# Engineering an antibody Fv against small ribosomal subunit protein eS12

Target, eukaryotic eS12: MAEETSLVADKVPEPAVIDAVADAMPDSLEDALRIVLMKARETNGLICGLSEVTRALDRRTAHLCVLADDCEDEEYKKLVTALAKQNNIDLVSMDEREKLAQWAGLTRMAADGSVRKTLKCSCLAVRDFGERTKALDYLLSQLQ

Starting heavy (HC) and light (LC) variable domains, each numbered sequentially: VH: QVQLTESGPGLVAPSQSLSITCTVSGFFLSLHSMHWVRQPPGKGLEWLVVIRSDGKAYYNSALKSRLSISKDNSKSQVFLKMNSLQTDDTAMYYCARLSSMGYWGQGTTLTVSS VL: DIELTQSPATLSVTPGDSVSLSCRASQSVDNLLHWYQQKSHESPRLLIKYAKILSSGIPSRFSGSGSGTDFTLSINSVETEDFGMYFCQQYGTKLSTFGGGTKLEIK

Folding the sequences together gives this model.
């Protein structure tokens, strides 16, 4: 089988690696956010999908919302922003939806000679952060 | 509320250097790309440079030798420097978050004149 | 080095007319083409993103079409507030460029 290393190398790290990195002081806000999302994914704490995120914000089941600046749907961005503000949920914007999708583990390789695909995710909500970590503490301290 | 505010010297003599600052609020500079764009009086928009969230920069090829960009994430500031100014560098200088959102500052005017 | 060529340079119309503005790229930019409006003494305002998607708050009389190298901004029934400059912009992962602009002016 011919291997394309780029997609496999960018997939979610093994759980032991995620745990070790999450317990270290992150290098930056971007690193903290990435680690927190990867950790939340391990515990099924991520909500993906436009309708699912909207519902989670409206019902206050989300603790954090992350919105990609290059989301194509301007009206959705306005809705998410208003719902997060209305319900006192932290909203963090970041530049690229492809980067966000990678952090959330939404990259699939179509092996065996087929076209590679990255699942689109312009917005995430975090329902459950999982265990308290230094990365989470750092992230939350920056959002105050 | 996303805000971008440029500040600069206003008037500079030829052969001197431009230093302008963009101060941002309402978002984290460490998570976004920032751009500089200029517009000479009565003319079109000219893209100058981007500094990405990770600090990597890409410059307009025609101006690359005279431009540099940097930022300080903790101060929420982006800095543009342009060397060897000439009168045709007279323009409005904007900082912007240009992805699909299109946030622009009000701009700061630079006049290069002796 | 992607160049964007806008035409015409100036378009003189009477309010109520429908118009089309052209932007042509020197090589394919897929759908990564955006349209801005700029009125005198104002910062540019995003009208259309990704060739076809209307930005928030922009009247439905504006629309965009095209992909690859040929793009069109259409204004159905121009209103007096629509006069001004229009720019197309492309950006990829590194570099960006603007077209030279089309001035929409009252006839």
């Amino acid at each position: 089988m011919a291997e394309e290393t780029s997609l496999v190398a960018d997939k979610v790290p093994e759980p032991a690696v995620i745990d070790a990195v999450a317990d270290a002081m992150p290098d930056s806000l971007e690193d903290a956010l990435r680690i927190v999302l990867m950790k939340a994914r391990e515990t099924n704490g991520l909500i993906c999908g436009l309708s699912e995120v909207t519902r989670a914000l409206d019902r206050r089941t989300a603790h954090l919302c992350v919105l990609a600046d290059d989301c194509e749907d301007e009206e959705y961005k306005k809705l998410v922003t208003a719902l997060a503000k209305q319900n006192n949920i932290d909203l963090v914007s970041m530049d690229e939806r492809e980067k966000l999708a990678q952090w959330a583990g939404l990259t699939r390789m179509a092996a065996d000679g087929s076209v590679r695909k990255t699942l689109k995710c312009s917005c995430l909500a975090v329902r459950d952060f999982g265990e308290r970590t230094k990365a989470l503490d750092y992230l939350l301290s920056q959002l105050q | 509320q996303v805000q971008l505010t440029e500040s600069g010297p206003g008037l500079v003599a030829p052969s001197q250097s431009l230093s302008i600052t963009c101060t941002v609020s309402g978002f984290f500079l460490s998570l976004h790309s920032m751009h500089w764009v200029r517009q000479p009086p009565g003319k079109g928009l000219e893209w100058l440079v981007v500094i990405r969230s990770d600090g990597k920069a890409y410059y307009n090829s025609a101006l690359k030798s005279r431009l540099s960009i940097s930022k300080d994430n903790s101060k929420s500031q982006v800095f543009l420097k342009m060397n060897s100014l000439q009168t045709d560098d007279t323009a409005m200088y904007y900082c912007a978050r240009l992805s699909s959102m299109g946030y622009w500052g009000q701009g700061t005017t630079l006049t290069v004149s002796s | 080095d992607i160049e964007l060529t806008q035409s015409p340079a100036t378009l003189s119309v009477t309010p109520g007319d429908s118009v089309s503005l052209s932007c042509r790229a020197s090589q394919s930019v897929d759908n990564l083409l955006h349209w801005y409006q700029q009125k005198s003494h104002e910062s540019p305002r995003l009208l259309i993103k990704y060739a076809k998607i209307l930005s928030s708050g922009i009247p439905s009389r504006f629309s965009g079409s095209g992909s690859g190298t040929d793009f069109t901004l259409s204004i159905n029934s121009v209103e007096t507030e629509d006069f001004g400059m229009y720019f197309c912009q492309q950006y990829g992962t590194k570099l960006s460029t603007f077209g030279g602009g089309t001035k929409l002016e009252i006839k």

All structures here are models, and every gain or loss of binding is computed rather than measured.

## 1. HC Phe28Met

HC Phe28, in CDR-H1, packs against target Leu29 and Leu143, which lie on helices. The predicted effect of Phe28Met is a large decrease in binding. No reliable pose emerges for the variant. Methionine is hydrophobic but flexible, so the two leucines probably favor the broad, rigid face of a ring. The starting design remains the current lead.

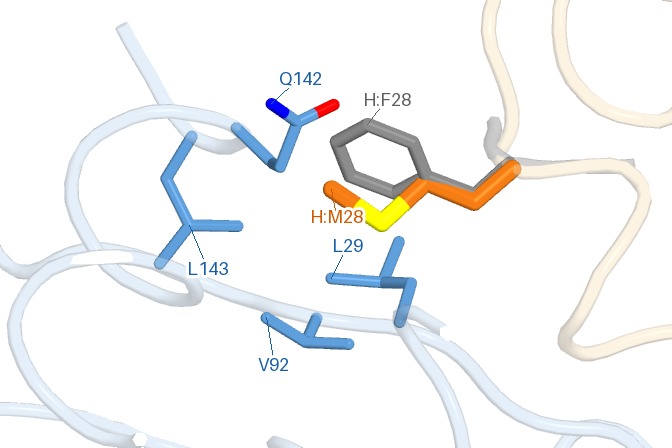
HC Phe28Met near target Leu29, Val92, Gln142 and Leu143, with the old side chain gray, the new one orange and the target blue. In every panel, a dashed line is a polar contact in that particular model; the text goes by what most predictions agree on, which may be fewer bonds.

## 2. HC Phe27Ile/Ser99Gly

HC Phe27 grazes target Ser93, while HC Ser99 in CDR-H3 hydrogen bonds to target Asp69. Engineered into the current lead, Phe27Ile/Ser99Gly is predicted to loosen binding sharply. The complex cannot be modelled confidently. Glycine offers no replacement for the serine hydroxyl, and isoleucine may alter the shape of CDR-H1. Either could be responsible, and neither is kept.

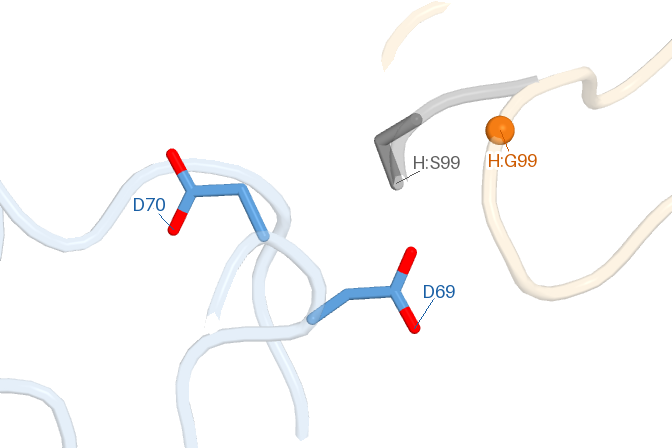
HC Ser99Gly beside target Asp69 and Asp70.

## 3. HC Phe28Arg/Ser53Glu

This variant replaces HC Phe28, on the target's leucine pair, and HC Ser53, a CDR-H2 residue that hydrogen bonds to target Lys99. It is expected to bind much more loosely and is dropped. Its position on the target is uncertain. Arginine would bring charge to a hydrophobic patch, and glutamate, though complementary to the lysine, would approach target Glu30, Asp95 and Glu96.

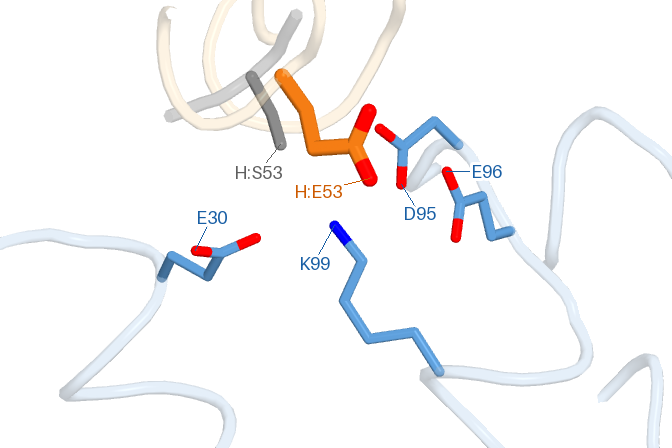
HC Ser53Glu, overlaid on the earlier design's pose, with target Glu30, Asp95, Glu96 and Lys99.

## 4. HC Phe28Leu/Ser100Asp

Here the HC Phe28 ring is replaced along with HC Ser100, which packs on target Asp70 and hydrogen bonds to target Lys77 and the Asp69 backbone. Phe28Leu/Ser100Asp makes predicted binding far worse, so the current lead stands. Without a dependable pose, the causes are speculative: leucine may cover too little of the hydrophobic patch, and aspartate may be repelled by the two target aspartates.

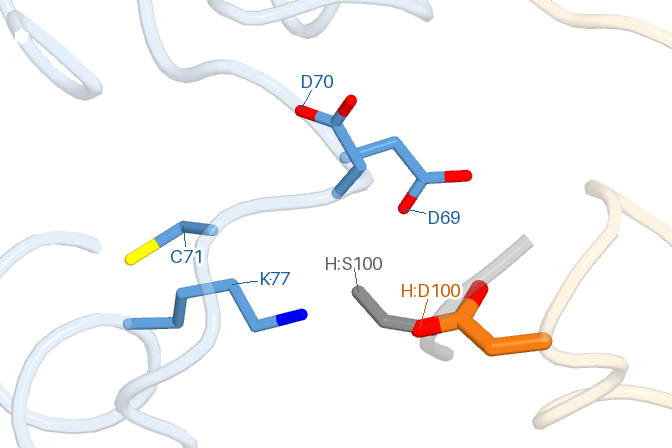
HC Ser100Asp, superposed on the earlier design's pose, with target Asp69, Asp70, Cys71 and Lys77.

## 5. HC Ser53Trp/Arg97Gly

HC Ser53 hydrogen bonds to target Lys99, and HC Arg97 in CDR-H3 forms a salt bridge with target Asp69. Against the target, Ser53Trp/Arg97Gly is predicted to perform far below the current lead, and it is discarded. No convincing complex results. Glycine removes a countercharge for an acidic loop, while tryptophan may crowd a polar site. Their separate costs are unknown.

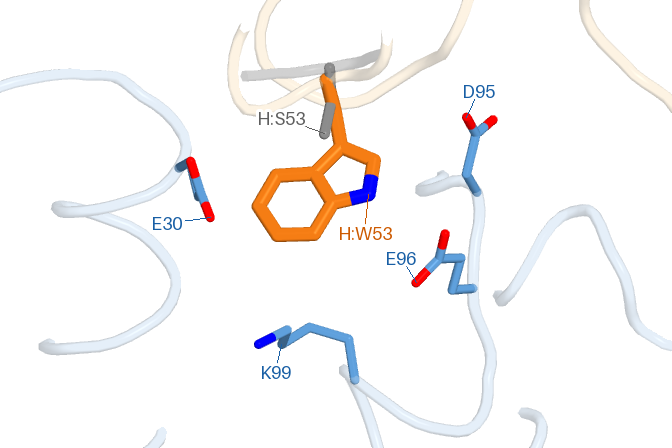
HC Ser53Trp among target Glu30, Asp95, Glu96 and Lys99.

## 6. HC Phe27Ile/LC Ile53Val

HC Phe27 lightly touches target Ser93, and LC Ile53 in CDR-L2 packs against target Glu72. The computed change for this pair is a steep fall in binding, and both are rejected. The modelled pose is unreliable, which such modest contacts do not readily explain. Phe27Ile also appears in variant 2, suggesting a structural role for that ring, but it is never tested alone.

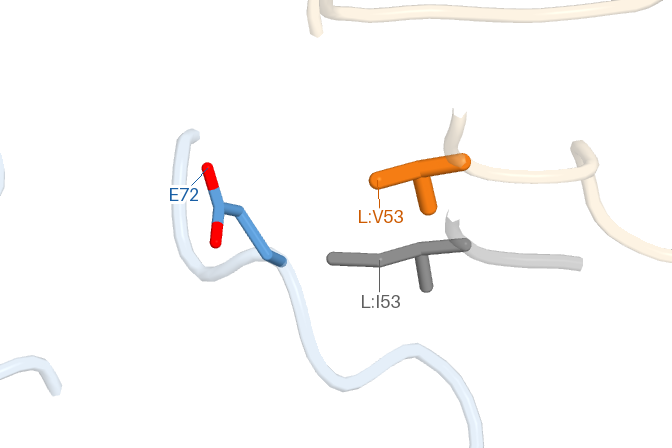
LC Ile53Val next to target Glu72.

## 7. HC Leu31Asn/His32Gly

In CDR-H1, HC Leu31 packs against target Leu29, Glu30, Leu33 and Met94 and makes a backbone-to-backbone hydrogen bond with target Asp95. HC His32 packs on target Asp69, Ser93 and Met94, and hydrogen bonds to the Ser93 side chain and backbone.

Introduced into the current lead, Leu31Asn/His32Gly greatly weakens predicted binding and is not retained. The model finds no trustworthy arrangement. Asparagine probably suits the hydrophobic pocket poorly, and glycine gives up the histidine's hold on the target strand.

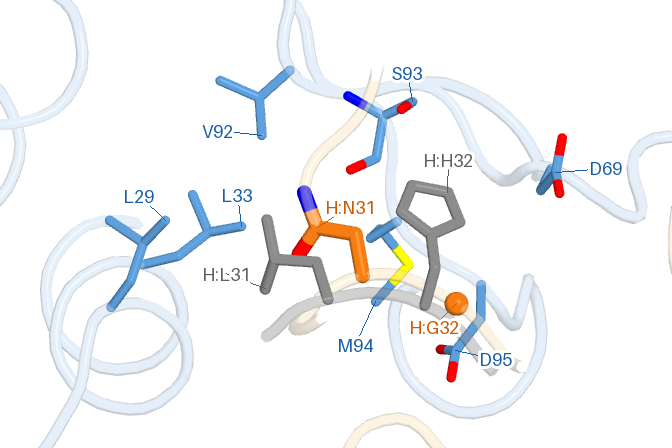
HC Leu31Asn/His32Gly, laid onto the earlier design's pose, with target Leu29, Leu33, Asp69 and Val92 through Asp95.

## 8. HC Arg52Lys

HC Arg52 in CDR-H2 forms a salt bridge with Glu96 on a target loop. With Arg52Lys, the Fv is predicted to bind more tightly. Lysine keeps the same bridge, so the contacts alone do not account for the gain, although its smaller charged group may fit more easily. This variant becomes the current lead.

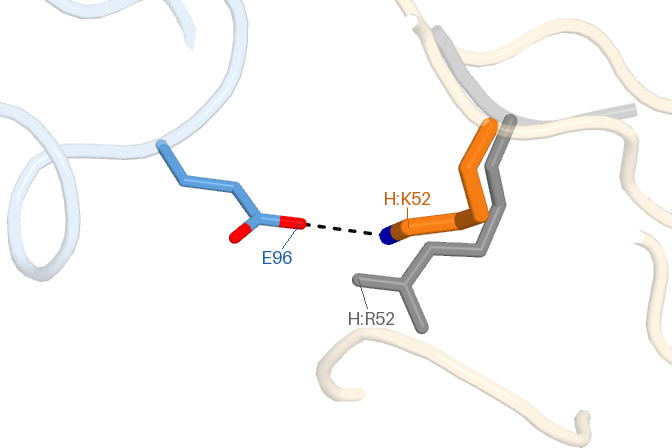
HC Arg52Lys facing target Glu96.

## 9. HC Phe28Val/Ser30Asn

HC Phe28 spans target Leu29 and Leu143, while HC Ser30 only brushes target Leu29 and Glu30. Phe28Val/Ser30Asn makes the Fv a much poorer binder in the prediction, and the current lead is unchanged.

HC Asn30 packs on target Leu29 and hydrogen bonds to the backbone of target Leu29 and Glu30. HC Val28, however, reaches only the first leucine, and LC Ser56 loses its packing on target Glu74. The lost contact with target Leu143 is a plausible cause, since every replacement of HC Phe28 accompanies a large predicted loss.

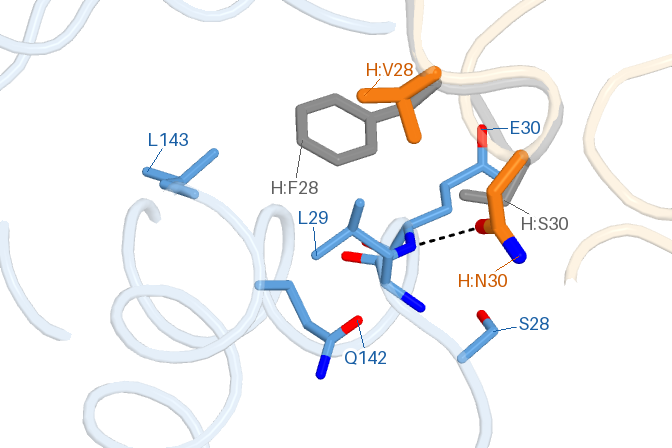
HC Phe28Val/Ser30Asn with target Ser28, Leu29, Glu30, Gln142 and Leu143.

## 10. HC Ser99Asn/Ser100Gly/Met101Glu

In CDR-H3, HC Ser99 hydrogen bonds to target Asp69. HC Ser100 packs on that aspartate and hydrogen bonds to its backbone and to target Lys77, while HC Met101 skims target Glu74. The triple variant is predicted to outperform the current lead and takes its place.

HC Asn99 now packs on target Asp95 and hydrogen bonds to its side chain and backbone. HC Gly100 makes only slight contact, but HC Glu101 forms a salt bridge with target Lys77, despite packing against the like-charged Asp69. HC His32 trades packing on target Asp69 for a hydrogen bond, and HC Ser33 gains a backbone hydrogen bond with target Asp95. This reorganized network probably outweighs the lost serine contacts, though no single substitution can be credited.

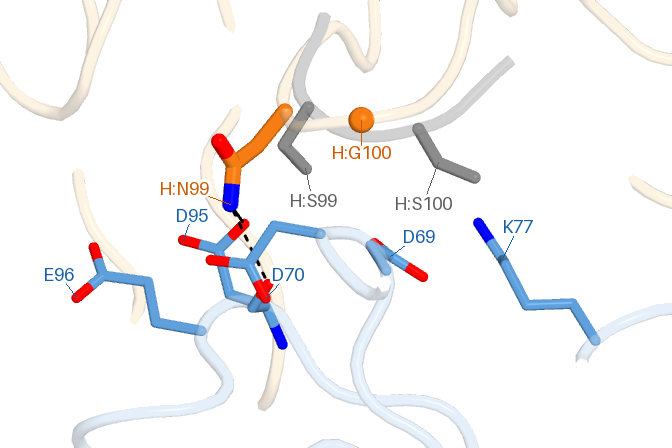
HC Ser99Asn/Ser100Gly with target Asp69, Asp70, Lys77, Asp95 and Glu96.

## 11. HC Ser53Gln/LC Lys49Trp/LC Tyr50His

HC Ser53 now hydrogen bonds to both target Glu30 and Lys99. LC Lys49, a framework residue, forms a salt bridge with target Glu74 close to the like-charged Lys77, and LC Tyr50 in CDR-L2 packs on target Glu72.

The predicted result of replacing all three is a large drop in binding, so none is kept. The binding geometry is left unresolved. Tryptophan cannot preserve the salt bridge, histidine offers less packing surface, and glutamine may be too long for the serine's site.

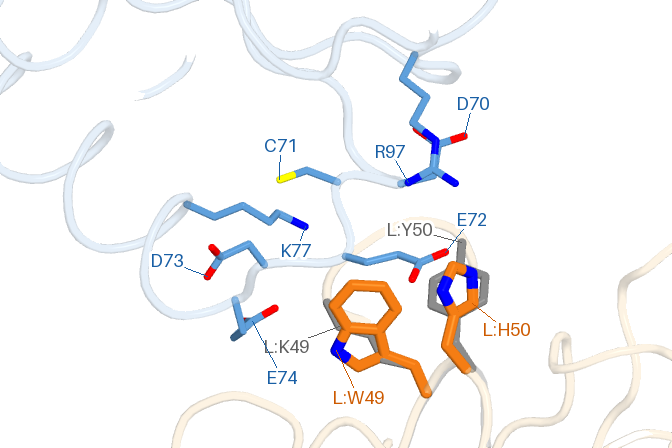
LC Lys49Trp/Tyr50His, overlaid on the earlier design's pose, with target Asp70 through Glu74, Lys77 and Arg97.

## 12. HC Ser53Gly/LC Ile53Met/LC Thr93Ser

HC Ser53 links target Glu30 and Lys99, LC Ile53 packs on target Glu72, and LC Thr93 in CDR-L3 grazes target Glu96. Built into the current lead, these substitutions are expected to loosen binding greatly and are set aside.

HC Gly53 loses both hydrogen bonds, LC Met53 scarcely reaches target Glu72, and LC Ser93 remains peripheral. HC Glu101 exchanges one acidic neighbor, target Asp69, for another, Glu74. New contacts from LC Lys49 to target Glu74 and LC Ser56 to target Lys78 apparently cannot make up for the missing hydroxyl and thinner packing.

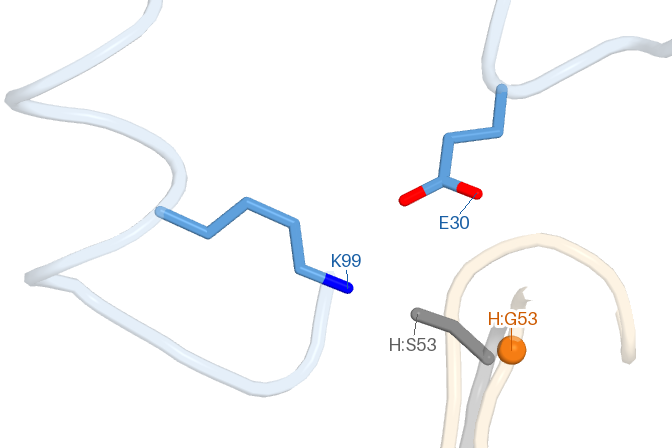
HC Ser53Gly near target Glu30 and Lys99.

## 13. HC Ser30Ala/LC Leu32Lys

HC Ser30 makes marginal contact with target Leu29 and Glu30, and LC Leu32 in CDR-L1 has no consistent partner on the target. This variant is predicted to bind more tightly and becomes the current lead.

HC Ala30 remains marginal, and LC Lys32 lies near target Arg97, a like charge, so direct contacts do not explain the improvement. Added positive charge may complement the generally acidic site, but that is conjecture.

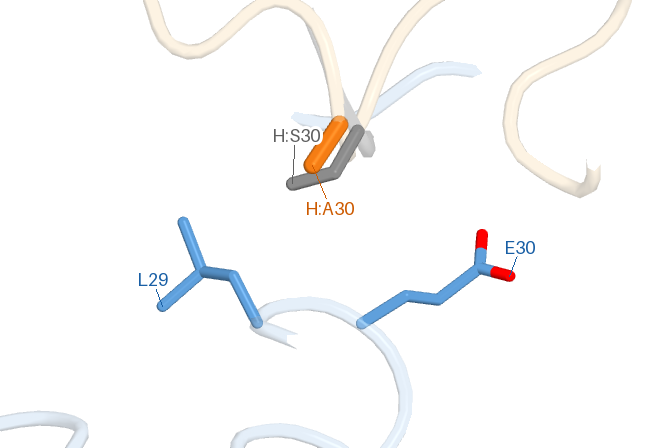
HC Ser30Ala beside target Leu29 and Glu30.

## 14. HC Ser33Val

HC Ser33 in CDR-H1 hydrogen bonds to target Asp95. Ser33Val makes computed binding much worse and is not adopted. Valine packs against the aspartate but has no hydroxyl to offer. HC Asn99 also loses its packing and side-chain hydrogen bond there, although HC Ser53 gains a hydrogen bond to the same aspartate. The branched, nonpolar side chain probably disrupts the network around this carboxylate.

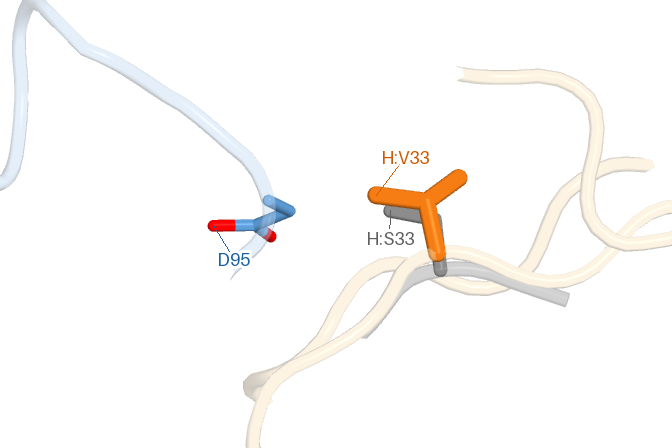
HC Ser33Val against target Asp95.

## What the predictions favor against eS12

The best design is variant 13, which carries HC Ser30Ala/Arg52Lys/Ser99Asn/Ser100Gly/Met101Glu and LC Leu32Lys. Its interface is modelled confidently, and its predicted binding is far better than that of the starting Fv.

Final sequences: VH: QVQLTESGPGLVAPSQSLSITCTVSGFFLALHSMHWVRQPPGKGLEWLVVIKSDGKAYYNSALKSRLSISKDNSKSQVFLKMNSLQTDDTAMYYCARLNGEGYWGQGTTLTVSS VL: DIELTQSPATLSVTPGDSVSLSCRASQSVDNKLHWYQQKSHESPRLLIKYAKILSSGIPSRFSGSGSGTDFTLSINSVETEDFGMYFCQQYGTKLSTFGGGTKLEIK

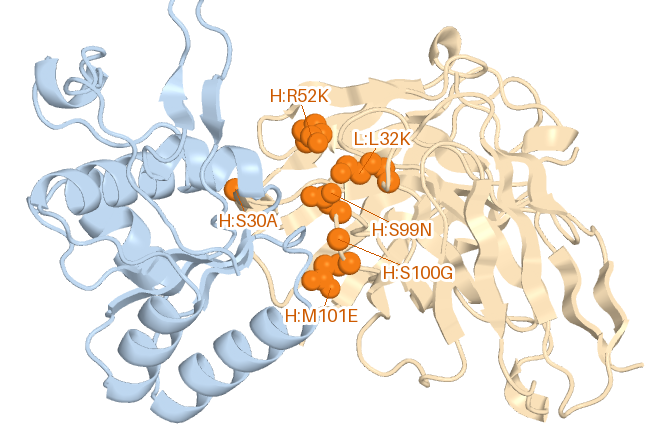
The final complex, with the target pale blue, the binder pale orange and side chains that differ from the start as orange spheres.

The predictions favor a hydrophobic anchor in CDR-H1: an aromatic ring at HC 28 against target Leu29, Gln142 and Leu143, and leucine at HC 31 against target Leu29, Leu33 and Met94. Beside it, HC His32 ties target Ser93 to Asp69.

The rest of the site favors matched polar partners. HC Ser33 and Asn99 hydrogen bond to target Asp95, and the small hydroxyl of HC Ser53 serves target Glu30 and Lys99. Positive side chains at HC 52, HC 97 and LC 49 meet target Glu96, Asp69 and Glu74, respectively, while HC Glu101 meets target Lys77. Target Glu72 takes packing from LC Tyr50 and Ile53 and a hydrogen bond from LC Asn31.

Single substitutions give the clearest guidance: the predictions favor lysine over arginine at HC 52 and disfavor methionine at HC 28 and valine at HC 33. Combined variants also caution, less directly, against altering HC Phe27 or Ser53, stripping the HC 31 and 32 side chains of their contacts, or removing a salt bridge.